The target is an acetyltransferase from Streptomyces, possibly one domain of a longer protein.

Target sequence: MTPTLHSERLEFAPYRSEDEEDFVTLLRNEEVCRWMGQDQVPEEDLRKAFRMMLTEIYPKNLFDVWGLWHEGQYVGHAEVKKTGNVDGHELITALAPAYWGKGLGTEVVRTLLRHAADNLGLKEAYGMVGAENAASLAMAERLGFRHVRDVVGDDGSVTKMVVISTADVL

Starting nanobody, the first parent sequence: QVQLVESGGGLVQAGGSLRLSCVVSGSVFNILAMGWYRQAPGKQRELVAAIIYEEVPEYVDSVKGRFTISKDNAKKTVYLQMNSLKPEDTADYFCNLRSFSRGSSNVWGQGTQVTVSS

Predicted structure:
Amino acid sequence: MTPTLHSERLEFAPYRSEDEEDFVTLLRNEEVCRWMGQDQVPEEDLRKAFRMMLTEIYPKNLFDVWGLWHEGQYVGHAEVKKTGNVDGHELITALAPAYWGKGLGTEVVRTLLRHAADNLGLKEAYGMVGAENAASLAMAERLGFRHVRDVVGDDGSVTKMVVISTADVL
Amino acid sequence: QVQLVESGGGLVQAGGSLRLSCVVSGSVFNILAMGWYRQAPGKQRELVAAIIYEEVPEYVDSVKGRFTISKDNAKKTVYLQMNSLKPEDTADYFCNLRSFSRGSSNVWGQGTQVTVSS
Repeated sequence: MTPTLHSERLEFAPYRSEDEEDFVTLLRNEEVCRWMGQDQVPEEDLRKAFRMMLTEIYPKNLFDVWGLWHEGQYVGHAEVKKTGNVDGHELITALAPAYWGKGLGTEVVRTLLRHAADNLGLKEAYGMVGAENAASLAMAERLGFRHVRDVVGDDGSVTKMVVISTADVL
Repeated sequence: QVQLVESGGGLVQAGGSLRLSCVVSGSVFNILAMGWYRQAPGKQRELVAAIIYEEVPEYVDSVKGRFTISKDNAKKTVYLQMNSLKPEDTADYFCNLRSFSRGSSNVWGQGTQVTVSS
């Protein structure tokens, strides 16, 4: 079962069924998808992914996935899970655009890295950042992420794969 | 630039077995589902089996107990072991990958034909 976590300003909590619309709204947002280096996928796929969190991921403890709340308001999404194309674990983060530029992204990543190190025993974690997302790339560099390689989509878009040692979290 | 290449189709007698392979090339992350669909002549494409979140196998009822989906992460390959084949399993079989990866969110292979003779 995904544990509840806290940072200075955020609560990380497992989703409940009433959170589905908030999740779908966040991940259907074009700016959020662009920031994440991800495609805007069909709404039905997002709803399937959400419902699988409740029915399979949490009960079987397959990986950790959270909603993010700031003072009771839903503001984002976070995951730590193994990924099939990298021998390792991937951090996935998203924040609603209204919460960008306030240091919350850094706060989320640090909290996830501490959890990865302390509770999951991970020595490193990967991230995917859209190449045009200068703010997120600068944040990743300041946190100590290093570039691994570029991932080029069929449309020519570039996503940068980055990695960090969990020992570098301070 | 994710591509899926299927192999392993062919002609087999009823009651026989085949193993389909789907090799993934390119980089993809945050995979939602990977698996197999089939399409018989004059019919709509239907799900056969998939691995959801890289962990949870799902099957259509008509193949449960006969087909097994599995993966080999080192080879970037998904397999469909098809046992106790019936003439109604005759179809084109397509590998499919669904992910959140930019430019690779819904990828199809070219298909491989399975023909089961009575």

The structures and effects described here are expected from structure prediction, not measured, and may not reflect real binding.

### Step 1: Phe100 to Met

Phe100 lies in CDR3 of the binder. Its side chain touches Gln38, Val41 and Leu46 of the target, and its backbone hydrogen-bonds with the backbone of Asp39. The replacement with Met is computed to be unfavorable, so the parent sequence is kept. Met100 keeps the backbone bond and Gln38 but loses Val41 and Leu46. Binder Tyr53 also loses its hydrogen bond to the backbone of Ala49. Probably the flexible, non-aromatic Met fills this greasy patch less well.

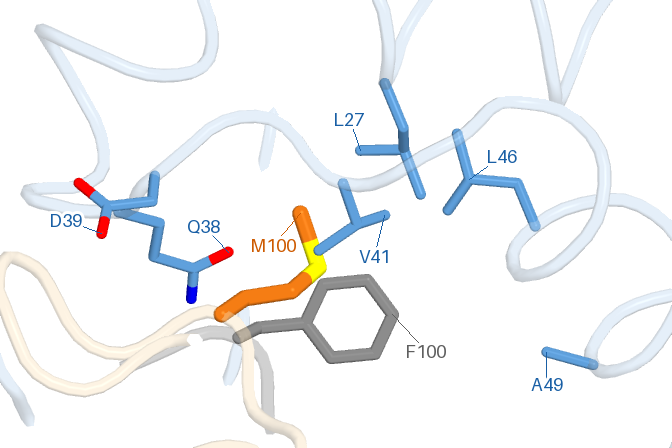
Close-up of Phe100 to Met, with the old side chain in gray, the new one in orange and target residues, including Gln38, Val41 and Leu46, in blue. Only one of the repeated predictions is pictured each time, with dashes for its possible hydrogen bonds; the description keeps to bonds found in a majority of the models.

### Step 2: Phe29 to Glu and Arg102 to Gln

Phe29, in CDR1, rests against Met128 and Thr159 of the target. Arg102, in CDR3, touches Gly37, Gln38 and Ser157 and forms a salt bridge with Glu132. Together, the two replacements are computed to be strongly unfavorable, and neither is carried forward. The model no longer places the binder reliably, so no new contacts can be read. One likely factor is charge: Gln cannot pair with Glu132 as Arg does. The share of each replacement remains unknown.

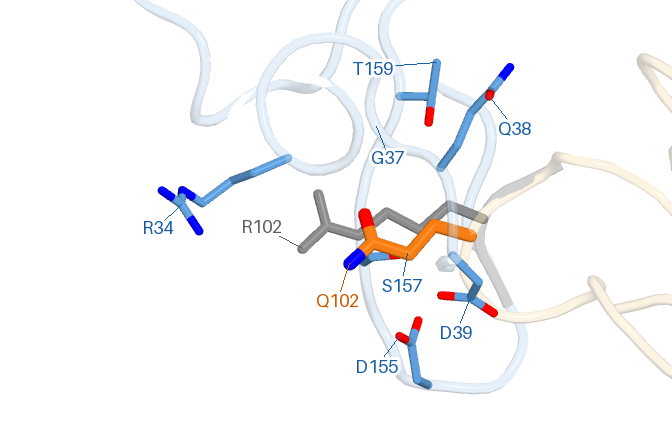
Close-up of Arg102 to Gln, with target residues including Gly37, Gln38 and Ser157.

### Step 3: Phe29 to Tyr and Leu32 to Phe

Phe29 still touches Met128 and Thr159 of the target, while Leu32, also in CDR1, touches Asp45 and Ala49. This pair is computed to be favorable, and both replacements enter the parent sequence. Tyr29 keeps the old contacts, adds Val151, and hydrogen-bonds to Thr159 and to the backbone of Gly37. Phe32 reaches Lys48 as well as Asp45 and Ala49. A plausible reason is that Tyr adds a polar group without giving up the aromatic ring, and Phe adds bulk, though the two effects are not separated.

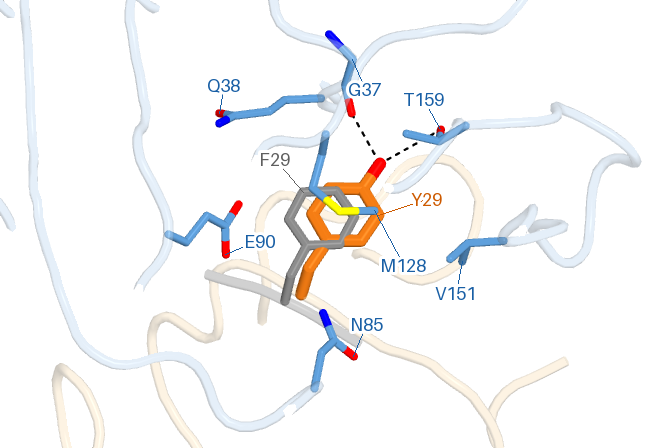
Close-up of Phe29 to Tyr, with target residues including Gly37, Met128, Val151 and Thr159.

### Step 4: Tyr29 to Ser and Gly103 to Tyr

Tyr29 makes the contacts just described. Gly103, in CDR3, bonds through its backbone to Asp39 and Asp154 of the target. The combination is computed to be unfavorable, and the parent sequence stands. Ser29 retains only Met128. Tyr103 now covers Met128, Val151 and Thr159, but the backbone bonds of Gly103 are gone, as is the bond from binder Arg102 to the backbone of Val158. The new ring apparently does not make up for these losses.

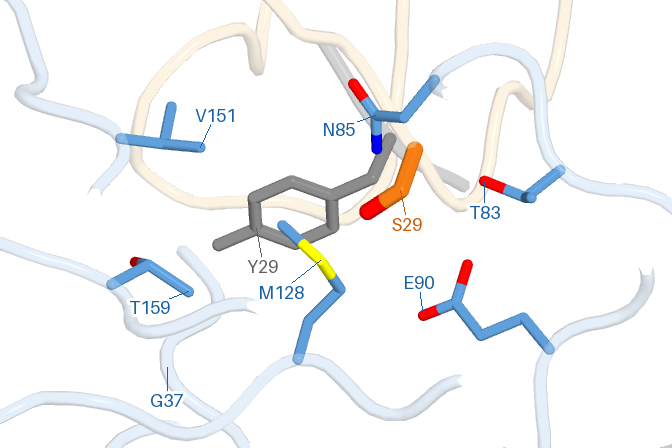
Close-up of Tyr29 to Ser, with target residues including Gly37, Met128, Val151 and Thr159.

### Step 5: Phe100 to Val and Ser101 to Arg

Phe100 again spans Gln38, Val41 and Leu46 of the target, with its backbone bonded to Asp39. Its neighbor Ser101 makes only slight contact with Asp39. The double replacement is computed to be strongly unfavorable and is dropped. Val100 loses Leu46, and Arg101 has only marginal contact with Asp39, Val151 and Thr159. Elsewhere, Tyr29 loses both of its hydrogen bonds. The smaller Val likely covers too little, but the part played by Arg101 cannot be separated.

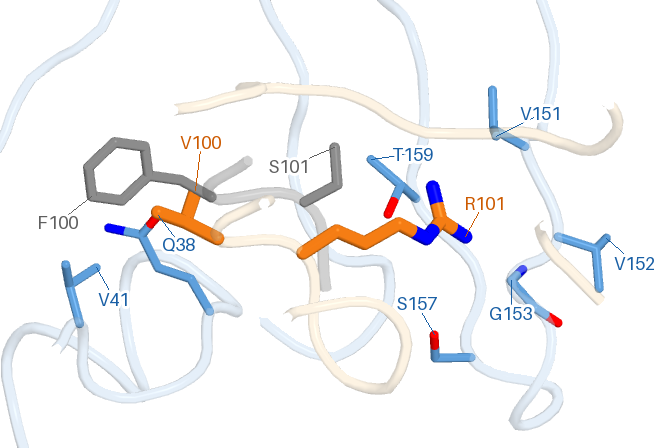
Close-up of Phe100 to Val and Ser101 to Arg, with target residues including Gln38, Val41, Val151 and Thr159.

### Step 6: Glu54 to Ser

Glu54, in CDR2, sits at the margin of the interface, in light contact with Lys82, Thr83 and Gly84 of the target. Its replacement with Ser is computed to be unfavorable, leaving the parent sequence unchanged. Ser54 has no lasting contact with the target. The loss of a negative charge near Lys82 may contribute.

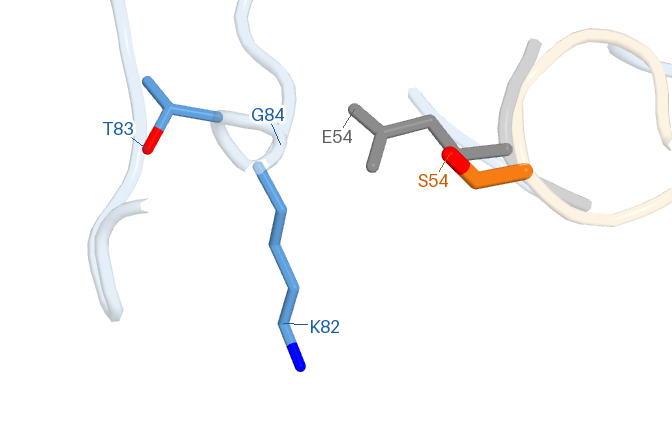
Close-up of Glu54 to Ser, with target residues Lys82, Thr83 and Gly84.

### Step 7: Asn30 to Arg

Asn30, in CDR1, hydrogen-bonds to Lys81 of the target and touches Ile92. Arg at this position is computed to be favorable, and it joins the parent sequence. Arg30 keeps Ile92, forms a salt bridge with Glu90, and hydrogen-bonds to Gln38 and to the backbone of Met36. The bond to Lys81 disappears, and binder Arg102 no longer touches Ser157. The long, positively charged side chain presumably gains more from Glu90 than Asn did from Lys81.

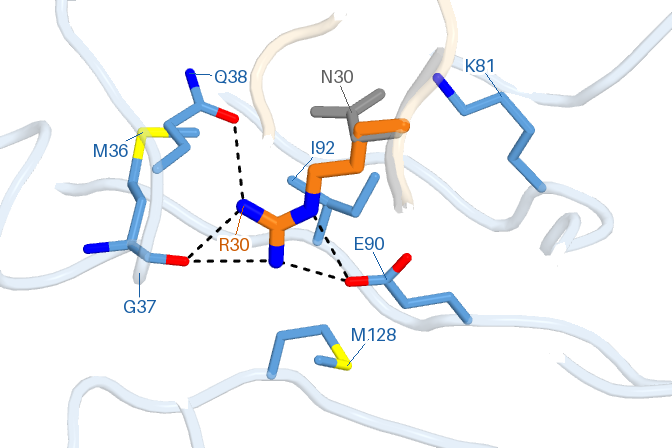
Close-up of Asn30 to Arg, with target residues including Met36, Gln38, Lys81, Glu90 and Ile92.

### Step 8: Phe32 to Leu and Ser104 to Arg

Phe32 touches Asp45, Lys48 and Ala49 of the target. Ser104, in CDR3, only grazes Asp39, Gly153 and Asp154. Making both replacements is computed to be unfavorable, and the parent sequence is retained. Leu32 holds on to Asp45 alone, while Arg104 gains a hydrogen bond to the backbone of Val152. Binder Ser105 loses its contacts with Asp39. The smaller, non-aromatic Leu may account for part of the result.

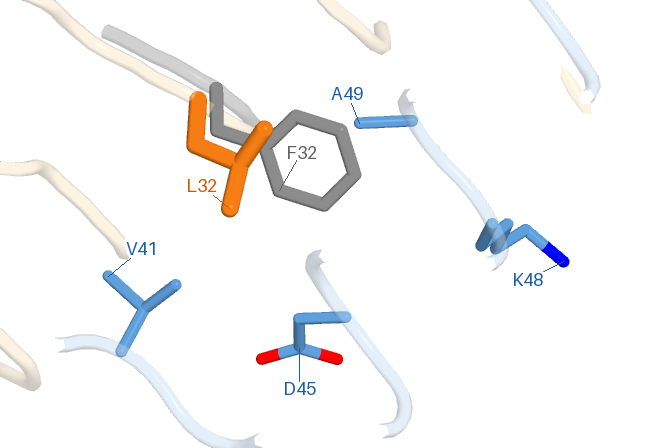
Close-up of Phe32 to Leu, with target residues Val41, Asp45, Lys48 and Ala49.

### Step 9: Tyr53 to Leu and Phe100 to Tyr

Tyr53, in CDR2, touches Ala49, Met52, Ile57 and Phe63 of the target and hydrogen-bonds to the backbone of Ala49. Phe100 covers Gln38, Val41 and Leu46, with its backbone bonded to Asp39. The pair is computed to be favorable, and both replacements are carried forward. Leu53 touches only Ala49. Tyr100 keeps the backbone bond and Val41, adds Pro42, and hydrogen-bonds to Asp45. Binder Glu54 now bonds to the backbone of Gly84. Tyr100 probably benefits from joining an aromatic ring to a polar group, but Leu53 is not tested apart from it.

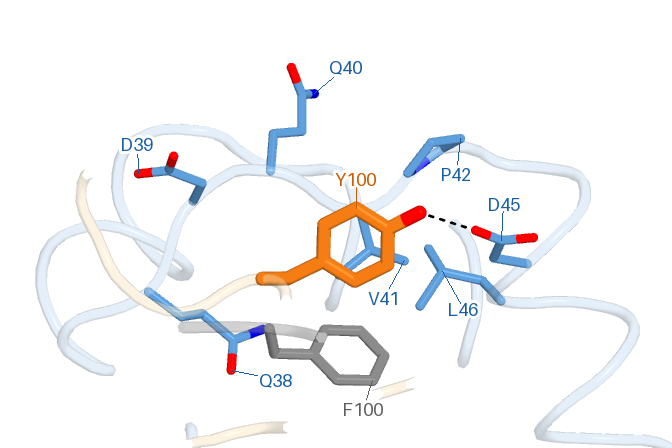
Close-up of Phe100 to Tyr, with target residues including Gln38, Asp39, Val41, Pro42 and Asp45.

### Step 10: Tyr29 to Ser and Val56 to Asn

Tyr29 has the same contacts as in step 3. Val56, in CDR2, touches Met52 and Glu56 of the target. The two replacements together are computed to be strongly unfavorable, and the parent sequence remains. Asn56 keeps both of its neighbors, whereas Ser29 is left with slight contacts to Thr83, Asn85, Glu90 and Met128. The contacts therefore point toward the lost Tyr ring and its hydrogen bonds, without proving it.

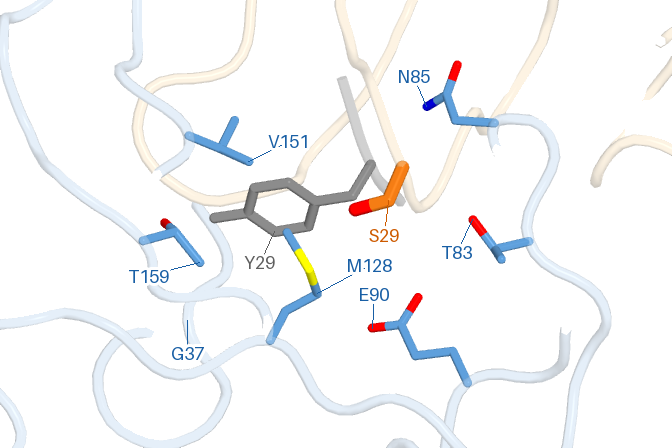
Close-up of Tyr29 to Ser, with target residues including Gly37, Met128, Val151 and Thr159.

### Step 11: Phe32 to Leu and Tyr100 to Arg

Phe32 now touches Asp45 and Lys48 of the target. Tyr100 contacts Val41, Pro42 and Asp45, hydrogen-bonds to Asp45, and holds Asp39 through its backbone. Changing both is computed to be unfavorable, and neither is adopted. Leu32 meets only Val41. Arg100 keeps Val41 and the backbone bond, touches Gln38, and forms a salt bridge with Glu79. That new charge pair seemingly does not repay the lost aromatic contacts.

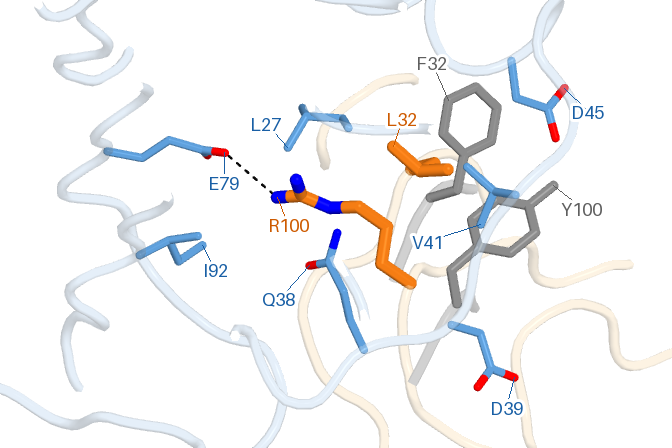
Close-up of Tyr100 to Arg and Phe32 to Leu, with target residues including Gln38, Val41, Asp45 and Glu79.

### Step 12: Tyr29 to Phe and Phe32 to Leu

Here both CDR1 aromatics change: Tyr29, with its hydrogen bonds to Thr159 and the backbone of Gly37 on the target, and Phe32, beside Asp45 and Lys48. The outcome is computed to be strongly unfavorable, so the parent sequence holds. Phe29 retains Met128 and Thr159 but loses Val151 and both hydrogen bonds. Leu32 has only faint contact with Asp45 and Ala49. Phe lacks the hydroxyl group of Tyr, which likely explains the missing bonds, though Leu32 may share in the loss.

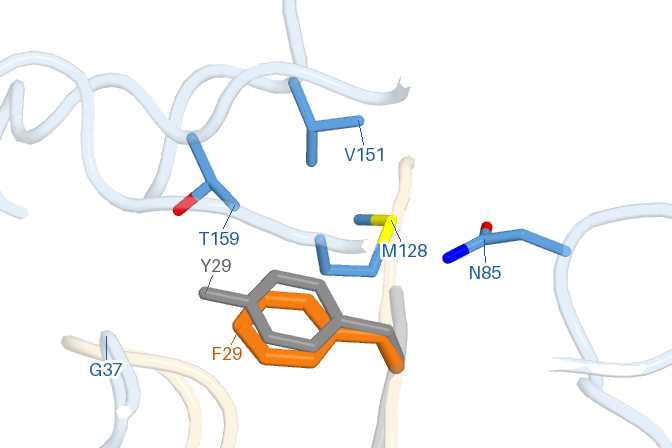
Close-up of Tyr29 to Phe, with target residues including Gly37, Met128, Val151 and Thr159.

### Step 13: Tyr100 to Thr and Ser101 to Asn

Tyr100 touches Val41, Pro42 and Asp45 of the target, and Ser101 lightly meets Asp39. This double replacement is computed to be strongly unfavorable and goes no further. Thr100 keeps the backbone bond to Asp39 but otherwise touches only Gln38. Asn101 has slight contact with Asp39 and Val151. Thr is probably too small to replace the Tyr ring.

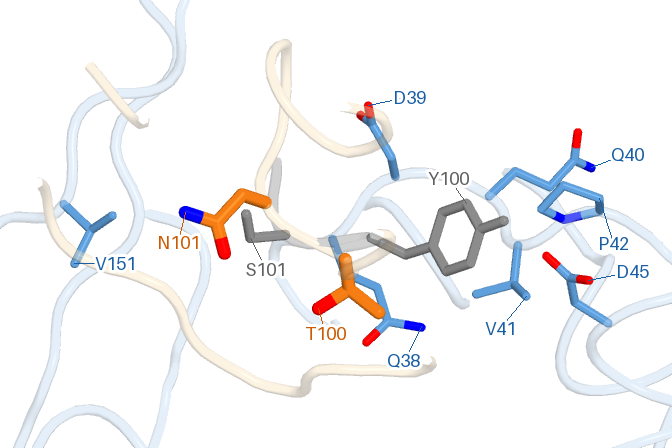
Close-up of Tyr100 to Thr and Ser101 to Asn, with target residues including Gln38, Asp39, Val41, Pro42 and Asp45.

### Step 14: Phe32 to Ser and Leu53 to Tyr

Phe32 touches Asp45 and Lys48 of the target, and Leu53 touches Ala49. Replacing both is computed to be strongly unfavorable, and the parent sequence is unchanged. Ser32 has no stable contact with the target. Tyr53 gains many: Met53, Ile57, Phe63 and Glu79, the last with a hydrogen bond. Since position 53 gains contacts, the loss of the Phe32 ring is the likelier cause, but this remains an inference.

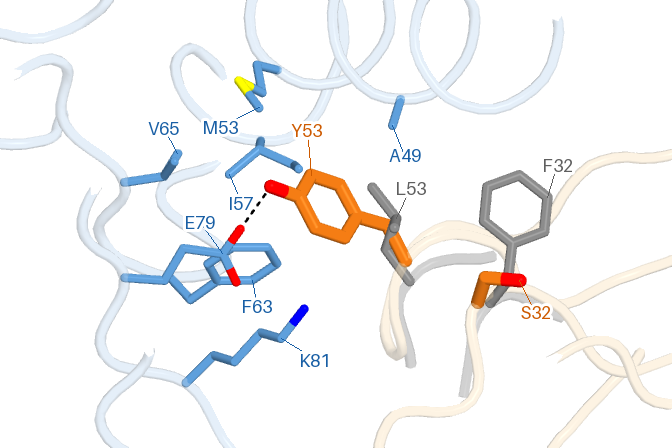
Close-up of Leu53 to Tyr and Phe32 to Ser, with target residues including Ala49, Met53, Ile57, Phe63 and Glu79.

### Step 15: Ser104 to Arg

Ser104 makes only slight contact with Asp39 and Asp154 of the target. Arg in its place is computed to be neutral, and the parent sequence is kept. Arg104 forms a salt bridge with Asp154 and a hydrogen bond to the backbone of Val152. The contacts alone do not explain why these additions bring no gain.

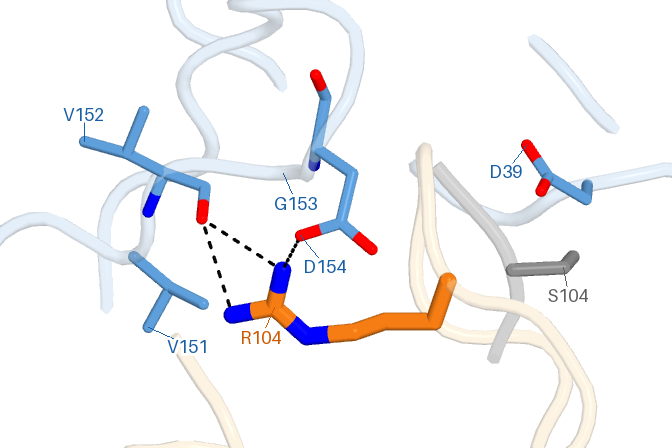
Close-up of Ser104 to Arg, with target residues including Asp39, Val152 and Asp154.

### Step 16: Ser105 to Asp

Ser105, near the end of CDR3, has no steady contact with the target in the current parent sequence. Its replacement with Asp is computed to make essentially no difference and is not carried forward. Asp105 makes no steady contact either, which fits the neutral result.

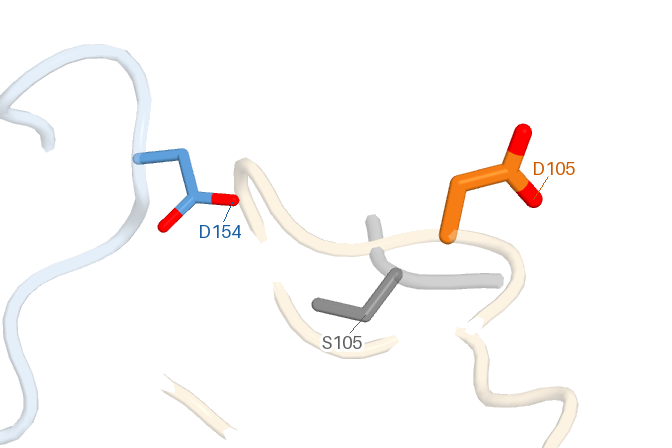
Close-up of Ser105 to Asp, with target residue Asp154.

### The final design

The best design is the parent sequence set in step 9. It carries Tyr29, Arg30, Phe32, Leu53 and Tyr100, and is computed to be strongly favorable relative to the starting nanobody.

Final sequence: QVQLVESGGGLVQAGGSLRLSCVVSGSVYRIFAMGWYRQAPGKQRELVAAIILEEVPEYVDSVKGRFTISKDNAKKTVYLQMNSLKPEDTADYFCNLRSYSRGSSNVWGQGTQVTVSS

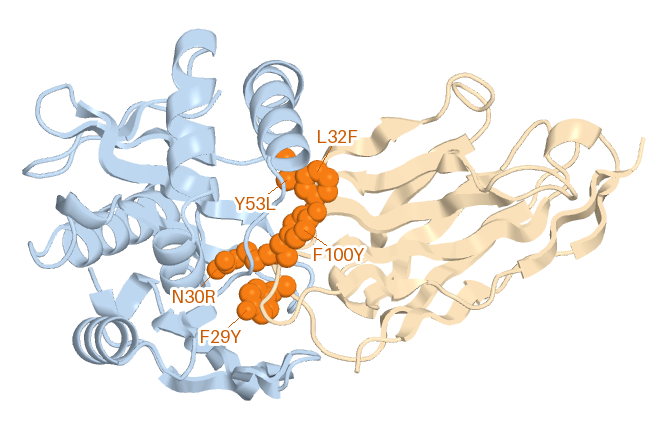
The whole final complex, with the target in pale blue, the binder in pale orange and the side chains that differ from the start as orange spheres.

### What this target wants from a binder

The predictions favor aromatic side chains at three binder positions. Position 29 appears to want Tyr, which meets Met128, Val151 and Thr159 and bonds to the backbone of Gly37; Ser, Phe and Glu all appear in unfavorable combinations. Position 32 suits Phe, beside Asp45 and Lys48, better than Leu or Ser, although it is never tested alone. Position 100 favors Tyr, near Val41, Pro42 and Asp45. Met is unfavorable there by itself, and Val, Thr and Arg are unfavorable in pairs.

Charge matters at the edges. Arg30, tested alone, suits Glu90, and Glu54 is preferred to Ser near Lys82. Arg102 pairs with Glu132 and is probably worth keeping, though its only replacement came with another. Leu53 is acceptable, but its own value is unresolved. Positions 104 and 105 tolerate the replacements tried singly.

The predictions advise against small or non-aromatic side chains at 29, 32 and 100, and against counting a new salt bridge or extra contacts as a gain in themselves.